The target was TreQ.

Target sequence: MKLINRDNEIVISIATLESVKQALIWEYIDHLDNNILDSKIYDQEAVVVTSDTLQSIKFADTMEDLEEYVNDIGWKLI

Starting nanobody, numbered sequentially along the chain: DVQLQASGGGSVQAGGSLRLSCVASQNVLNFFDVGWYRQVPGSQRERVALIFDDIPMYAGSVEGRFTISRDNAKNSIYLQMNNLKPEDSAVYYCRAMGRNAYWGQGTQVTVSS

Folding the sequences together gives this model.
């Protein structure tokens, strides 16, 4: 199983539950930085929502649980 | 309100090492994400390393060379930078995220060939 980004590049060649979690966490924090904080308008509600999403990713029990978050950022598990 | 103070920058030859420190005015366990960013003049600030809930993560360009760590007793975040390259030259900023985002003052790192 591979993790593929929105540009169809391989992010992880042999995906595991933990490796997909770490890749998602890195990318969601990047999203927070670039789309919430760099907008020059701090949106505490968006930070709370993103933080809740990060906790859901951290505590996911299966790769299936992570698939929603993978797809939400335009990535794929194949 | 949170204050972050970064230090430890300086000039070093390529292949050398530096250790950056960042001291927080509150308990660092209050933040779900702490990290180091860097910026070259005229460029966007880029992520170098972060700790999310005790899991360290790195940009590909520094993986294997840099180590981020946290000392909860000292409310401090560190970046050990080994095998430094000229392209690592930048102003380095620490950052903490909890209910709000907080940035430290920059510390300059200059790596000579």
């Amino acid at each position: 199983m591979k993790l593929i980004n929105r540009d169809n590049e391989i992010v992880i060649s042999i995906a595991t539950l933990e490796s997909v979690k770490q890749a998602l966490i890195w990318e969601y924090i990047d999203h927070l930085d670039n789309n919430i904080l760099d907008s020059k308008i701090y949106d505490q509600e968006a930070v709370v929502v993103t933080s809740d999403t990060l906790q859901s990713i951290k505590f996911a029990d299966t790769m299936e649980d992570l698939e929603e978050y993978v797809n939400d950022i335009g990535w794929k598990l194949i | 309100d949170v204050q972050l103070q970064a230090s430890g920058g300086g000039s070093v030859q390529a292949g050398g090492s530096l250790r950056l420190s960042c001291v927080a005015s509150q308990n660092v366990l209050n933040f779900f994400d702490v990290g180091w960013y860097r910026q070259v003049p005229g460029s966007q600030r880029e992520r170098v390393a972060l700790i999310f809930d005790d899991i360290p993560m790195y940009a590909g360009s520094v993986e294997g060379r840099f180590t981020i760590s946290r000392d909860n007793a000292k409310n401090s975040i560190y970046l050990q930078m080994n095998n430094l390259k000229p392209e690592d030259s930048a102003v380095y900023y620490c950052r903490a995220m909890g209910r709000n985002a907080y940035w430290g003052q920059g510390t300059q790192v200059t790596v000579s060939s």

All structures and outcomes here were computed, and none has been tested by experiment.

## Variant 1

Changing F to W at position 32 and F to L at position 52 was predicted to be deleterious. The binder's F32, in CDR1, had rested against target S51, while F52, in CDR2, had covered the helical target residues I25, I29, L54 and K58. The variant could not be placed reliably. Leucine may have been too small for that largely hydrophobic patch, though either mutation could have been responsible.

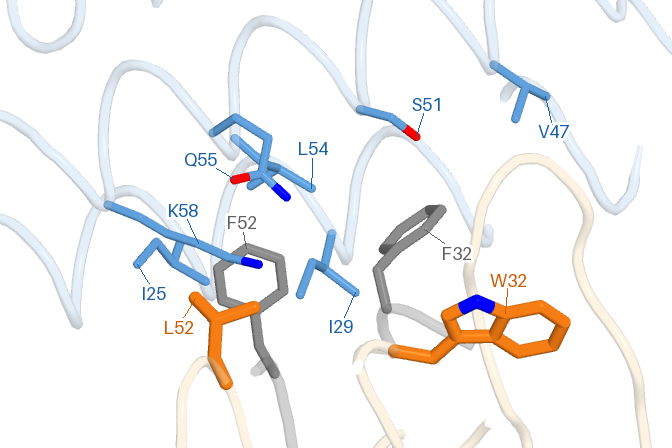
F to W at 32 and F to L at 52 near target I25, I29, S51, L54 and K58, with old side chains gray, new ones orange and target residues blue. Throughout, dashed lines are the polar contacts of just the one model drawn; a bond that most other predictions lack is treated as absent in the text.

## Variant 2

F to I at position 52 with R to Q at position 95 was predicted to be deleterious. The pair removed the ring at 52 and the charge that let R95, in CDR3, form a salt bridge with target D33. No dependable pose emerged, and the two losses could not be separated.

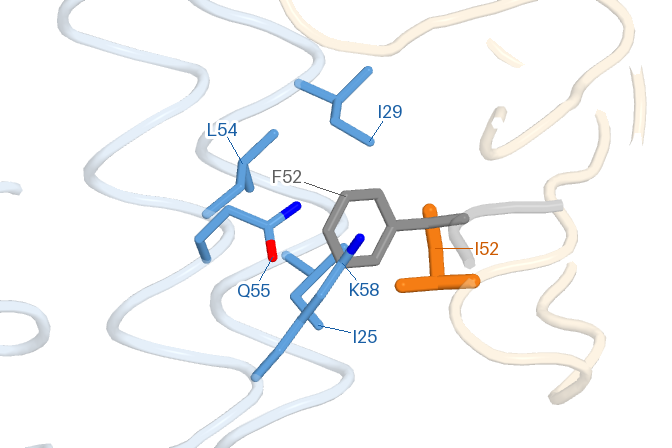
F to I at 52 beside target I25, I29, L54 and K58.

## Variant 3

Together, F to N at position 32, I to L at position 55 and Y to H at position 58 were predicted to be neutral. The binder's contacts from 32 to target S51 and from 55 to target Q22 became slight, and H58 only grazed target W26, as tyrosine had. Binder R95 gained packing against target D33, while binder Y37 lost it and binder R47 lost its salt bridge to target D30. The starting design was kept.

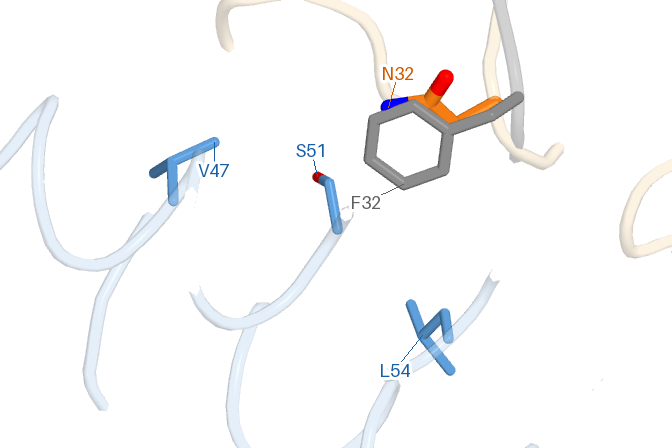
F to N at 32 beside target V47, S51 and L54.

## Variant 4

The single mutation Y to K at position 58 was predicted to be deleterious. The tyrosine had only brushed target W26, yet with lysine the pose became uncertain. So small a contact did not explain the result.

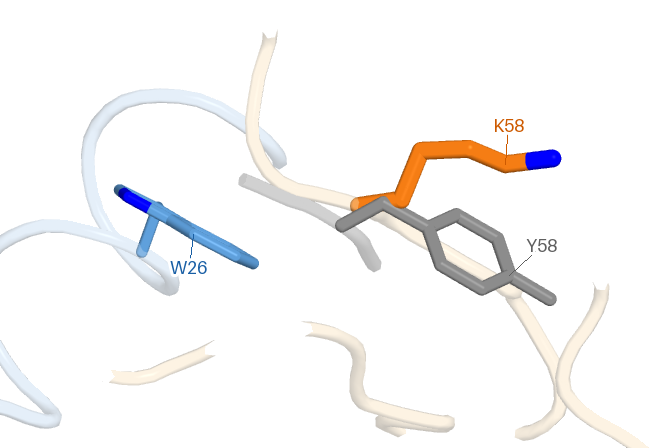
Y to K at 58 beside target W26.

## Variant 5

For A to G at position 59, the prediction was neutral. The alanine's methyl group had lain against target W26, and glycine hardly reached it, so that contact seemed to contribute little. The alanine stayed.

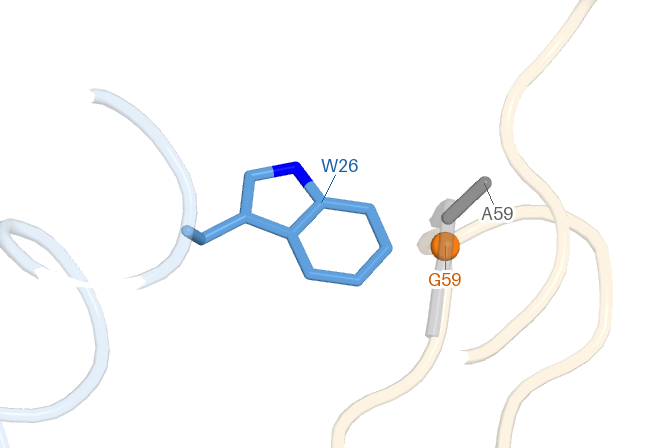
A to G at 59 beside target W26.

## Variant 6

Combining F to L at position 32, L to P at position 50 and R to N at position 99 was predicted to be deleterious. Binder F32 had touched target S51, L50 had sat against target W26 and I29, and R99 had made a backbone hydrogen bond to target Y42. The variant had no convincing pose. Proline could have distorted the strand at the start of CDR2, but it was not tested alone.

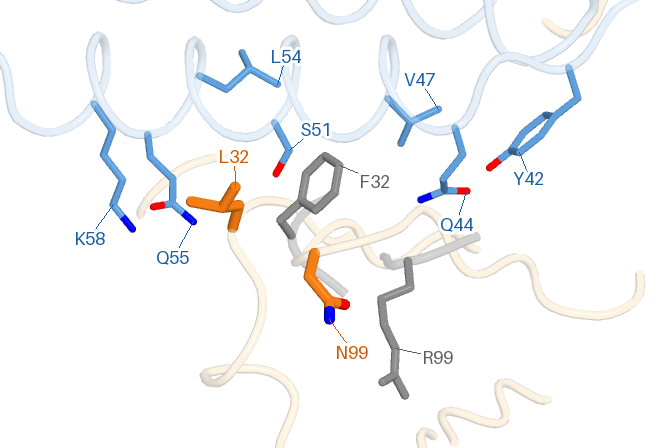
F to L at 32 and R to N at 99 with target Y42, Q44, V47, S51 and L54.

## Variant 7

F to Y at position 32, D to Y at position 53 and R to M at position 95 were jointly predicted to be deleterious. Besides altering the ring next to target S51, they removed the charges that paired binder D53 with target K58 and binder R95 with target D33. Losing these salt bridges plausibly left the variant without a settled pose.

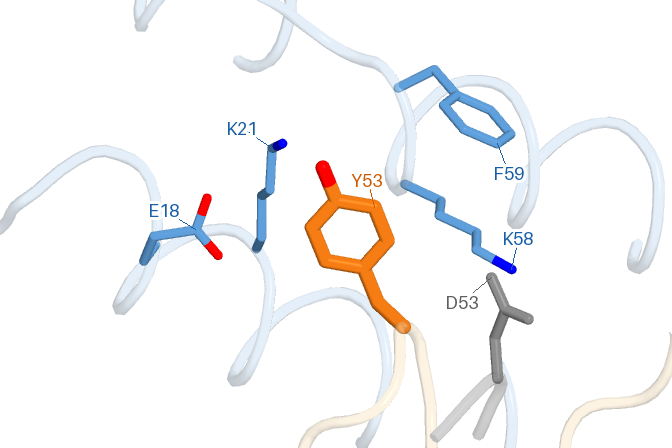
D to Y at 53 near target E18, K21, K58 and F59.

## Variant 8

The prediction was deleterious for F to V at position 52, I to A at position 55 and R to Y at position 95. These shrank the side chains facing the target's hydrophobic patch and Q22, and removed the positive partner of target D33. The complex could not be modelled reliably, and no one mutation could be blamed.

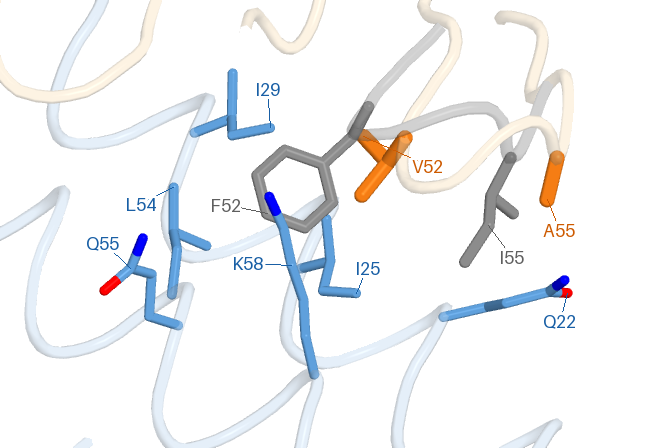
F to V at 52 and I to A at 55 near target Q22, I25, I29, L54 and K58.

## Variant 9

On its own, F to W at position 52 was predicted to be beneficial. Tryptophan kept the contacts with target I25, I29, L54 and K58 and also reached Q55, suggesting that the broader ring covered the patch more fully. Binder G98 gained a backbone hydrogen bond to target Y42, although binder D33, Y37 and M57 lost packing against target I29, D33 and Q22, respectively. This became the best design so far.

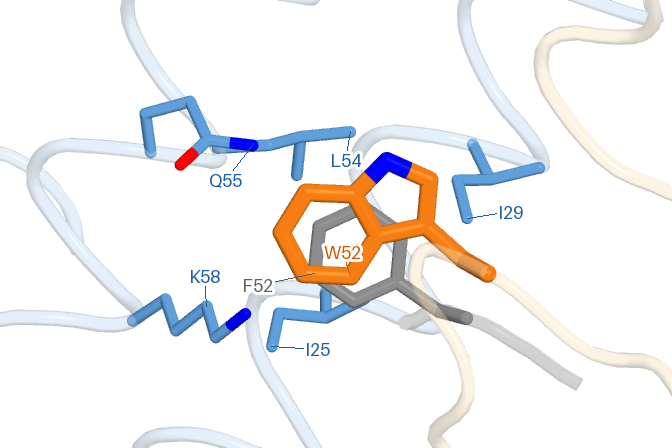
F to W at 52 against target I25, I29, L54, Q55 and K58.

## Variant 10

D to L at position 53 was predicted to be strongly deleterious. In the best design so far, this aspartate made a salt bridge with target K58 and a hydrogen bond to target Q55. Leucine, though similar in shape, could make neither, which probably explained why the pose became uncertain.

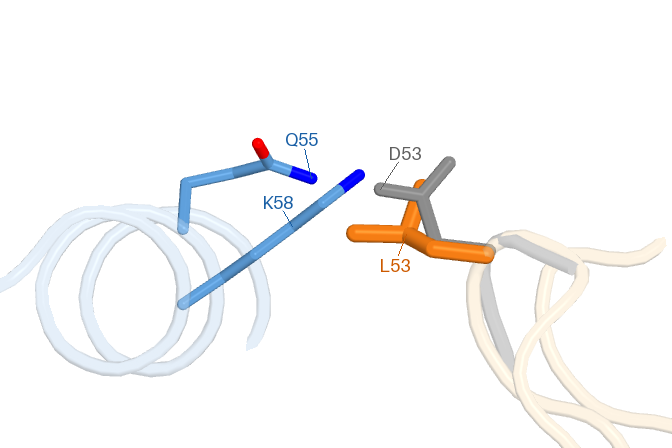
D to L at 53, laid onto the earlier design's pose, beside target Q55 and K58.

## Variant 11

Replacing F with G at position 32 was predicted to be deleterious. With W52 in place, the binder's F32 had nestled against target L32, S51 and L54. Glycine gave no reliable pose, perhaps because it removed the side chain entirely and loosened CDR1. The much smaller asparagine had been tolerated in variant 3, albeit in a different background.

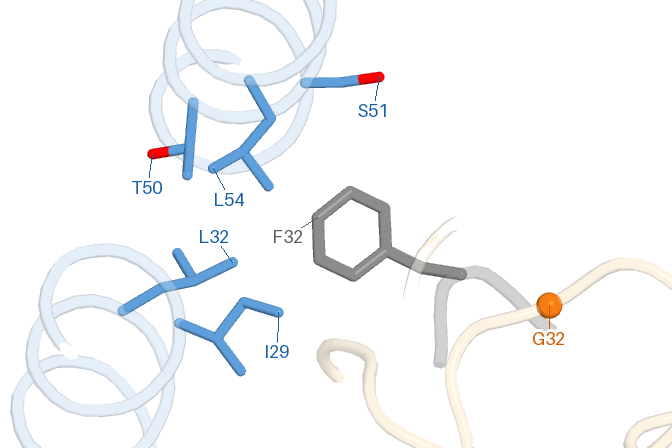
F to G at 32, laid onto the earlier design's pose, near target I29, L32, S51 and L54.

## Variant 12

A strongly deleterious effect was predicted for D to W at position 53. The charge facing target K58 and the hydrogen bond acceptor facing Q55 were removed, and no credible pose remained. As with leucine, nonpolar surface apparently could not replace a carboxylate here.

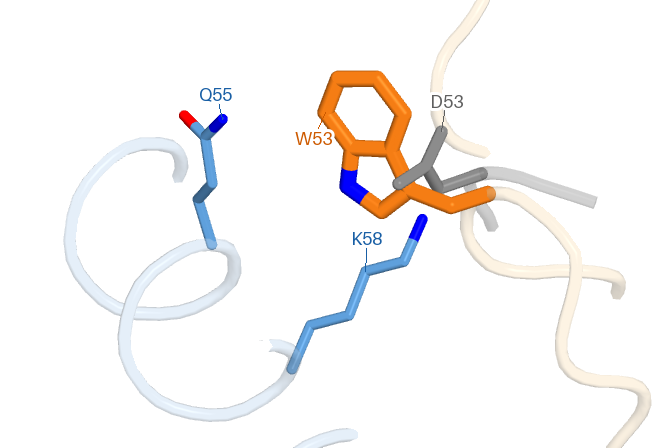
D to W at 53 beside target Q55 and K58.

## Variant 13

W to L at position 52 was predicted to be strongly deleterious. The tryptophan had spanned target I25, I29, L54, Q55 and K58, and the leucine variant could not be placed with confidence. This isolated mutation suggested that hydrophobicity alone was not enough.

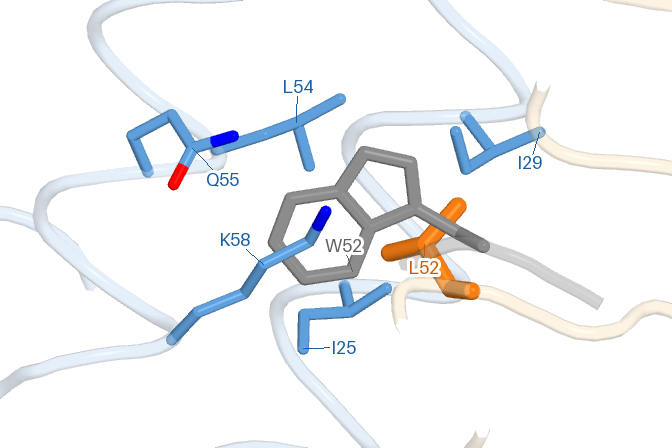
W to L at 52 beside target I25, I29, L54, Q55 and K58.

## Variant 14

N to D at position 30 with Y to V at position 58 was predicted to be beneficial. Binder position 30 had no consistent target contact before or after, and V58 skimmed target W26 as tyrosine had. Binder R47 gained a salt bridge to target D33 but lost its hydrogen bond to the target W26 backbone. Binder M57 regained target Q22, and G98 lost its bond to target Y42. The mutated residues' own contacts did not explain the gain, but both were carried forward in the new best design so far.

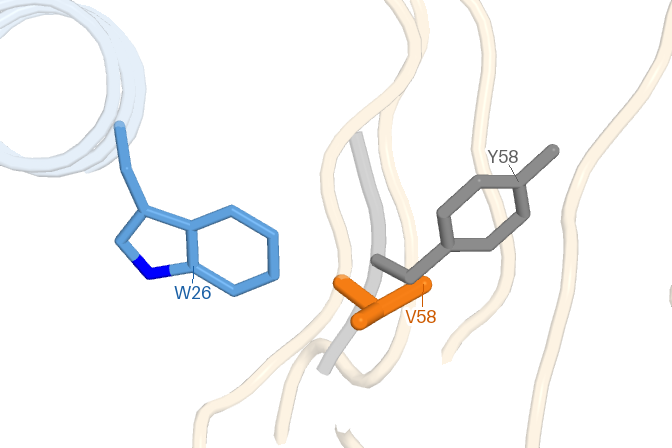
Y to V at 58 beside target W26.

## Variant 15

Changing W to V at position 52 was predicted to be strongly deleterious. Valine was presumably too short to bridge from target I25 and I29 to L54, Q55 and K58, and the model found no trustworthy pose.

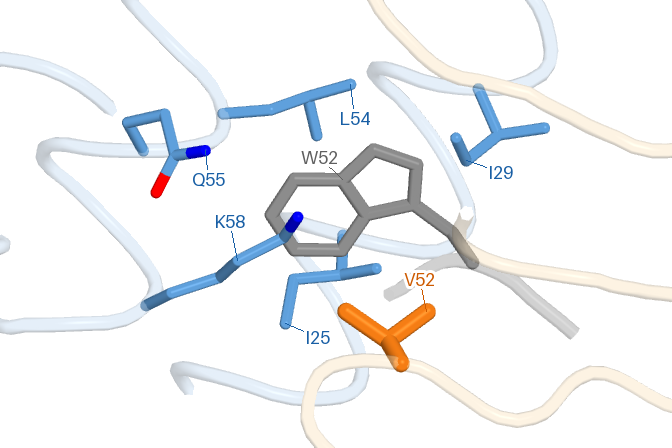
W to V at 52 beside target I25, I29, L54, Q55 and K58.

## Variant 16

The pair M to F at position 57 and A to I at position 59 was predicted to be strongly deleterious. Binder F57 still met target Q22, I25 and W26, and I59 still met W26, while binder M97 lost contact with target D33. The larger side chains may have fitted poorly around W26, but the contacts did little to explain so large a drop.

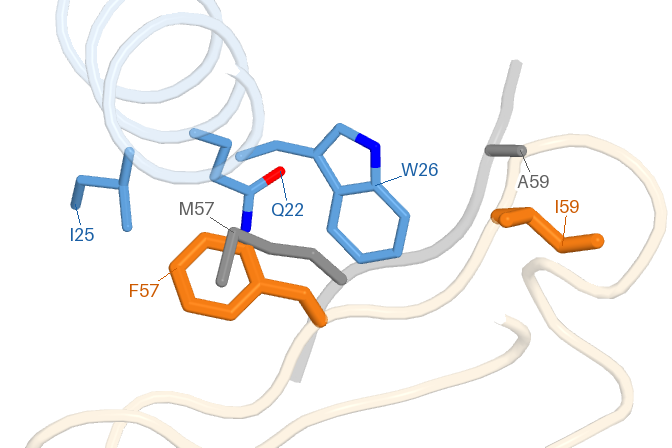
M to F at 57 and A to I at 59 against target Q22, I25 and W26.

## Variant 17

For A to W at position 59, the predicted effect was strongly deleterious. Like alanine, the new ring lay against target W26, and it gained no other partner. Since glycine had been tolerated, the likeliest reading was that this position had little room for bulk.

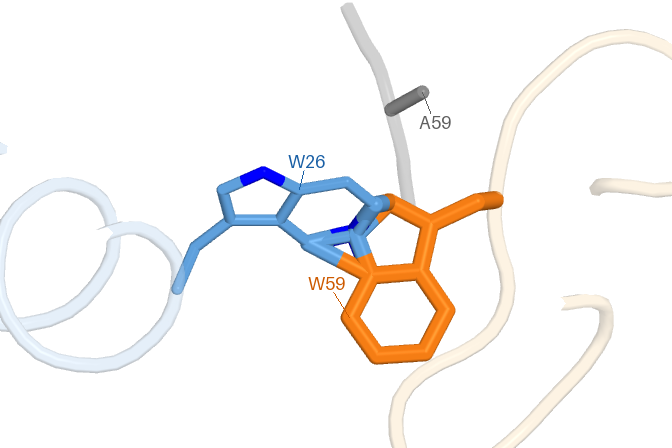
A to W at 59 beside target W26.

## Variant 18

P to F at position 56, M to R at position 97 and R to Y at position 99 were together predicted to be beneficial. Binder M97 had lain against target D33 and I36, whereas R97 formed a salt bridge with D33 and leaned on target L32 and Y42. Position 56 remained without a lasting contact, and Y99 brushed target Q44 as well as Y42, which the arginine had also grazed.

Binder R47 traded its salt bridge to target D33 for the earlier hydrogen bond to the target W26 backbone, and a close like-charge approach between binder D33 and target D33 disappeared. Better charge matching was a plausible cause, although R97 was never tested alone. All three mutations were kept.

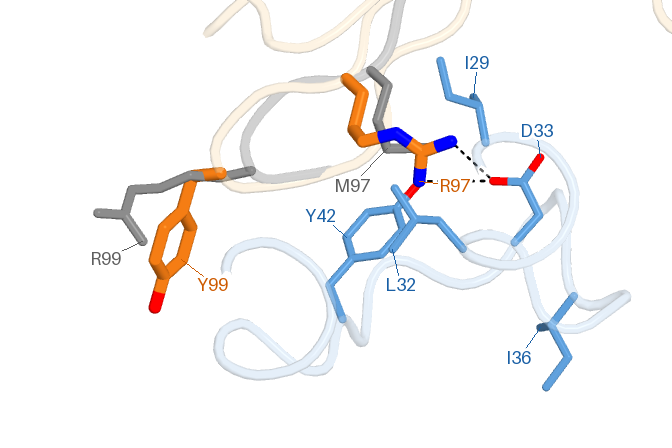
M to R at 97 and R to Y at 99 near target L32, D33, I36 and Y42.

## The best design and what TreQ favors

Variant 18 was the best design overall, carrying D30, W52, F56, V58, R97 and Y99. It was predicted to be much better than the start, with moderate confidence in its interface.

Final sequence: DVQLQASGGGSVQAGGSLRLSCVASQNVLDFFDVGWYRQVPGSQRERVALIWDDIFMVAGSVEGRFTISRDNAKNSIYLQMNNLKPEDSAVYYCRARGYNAYWGQGTQVTVSS

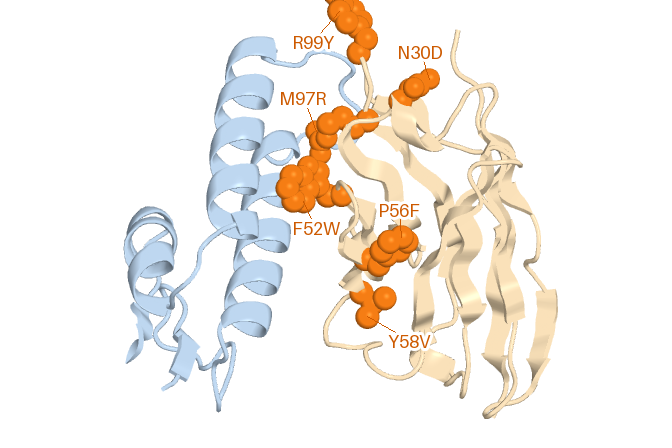
The final complex, with the target pale blue, the binder pale orange and side chains that differ from the start as orange spheres.

The predictions favored a large aromatic residue at binder position 52, ideally tryptophan, over target I25, I29, L54, Q55 and K58. Beside it, they favored aspartate at 53, which paired with target K58, as binder D54 also did in the final model. Binder F32 added hydrophobic cover over target L32, V47, S51 and L54, though the evidence for needing a ring there was weaker.

The target's acidic residues appeared to suit arginines, with binder R47 at target D30 and binder R95 and R97 at target D33, although none was tested in isolation. Around target W26, the favored design kept L50, M57 and a small residue at 59. The predictions argued against smaller aliphatic residues at 52, hydrophobic replacements at 53, bulk at 59, glycine at 32 and lysine at 58.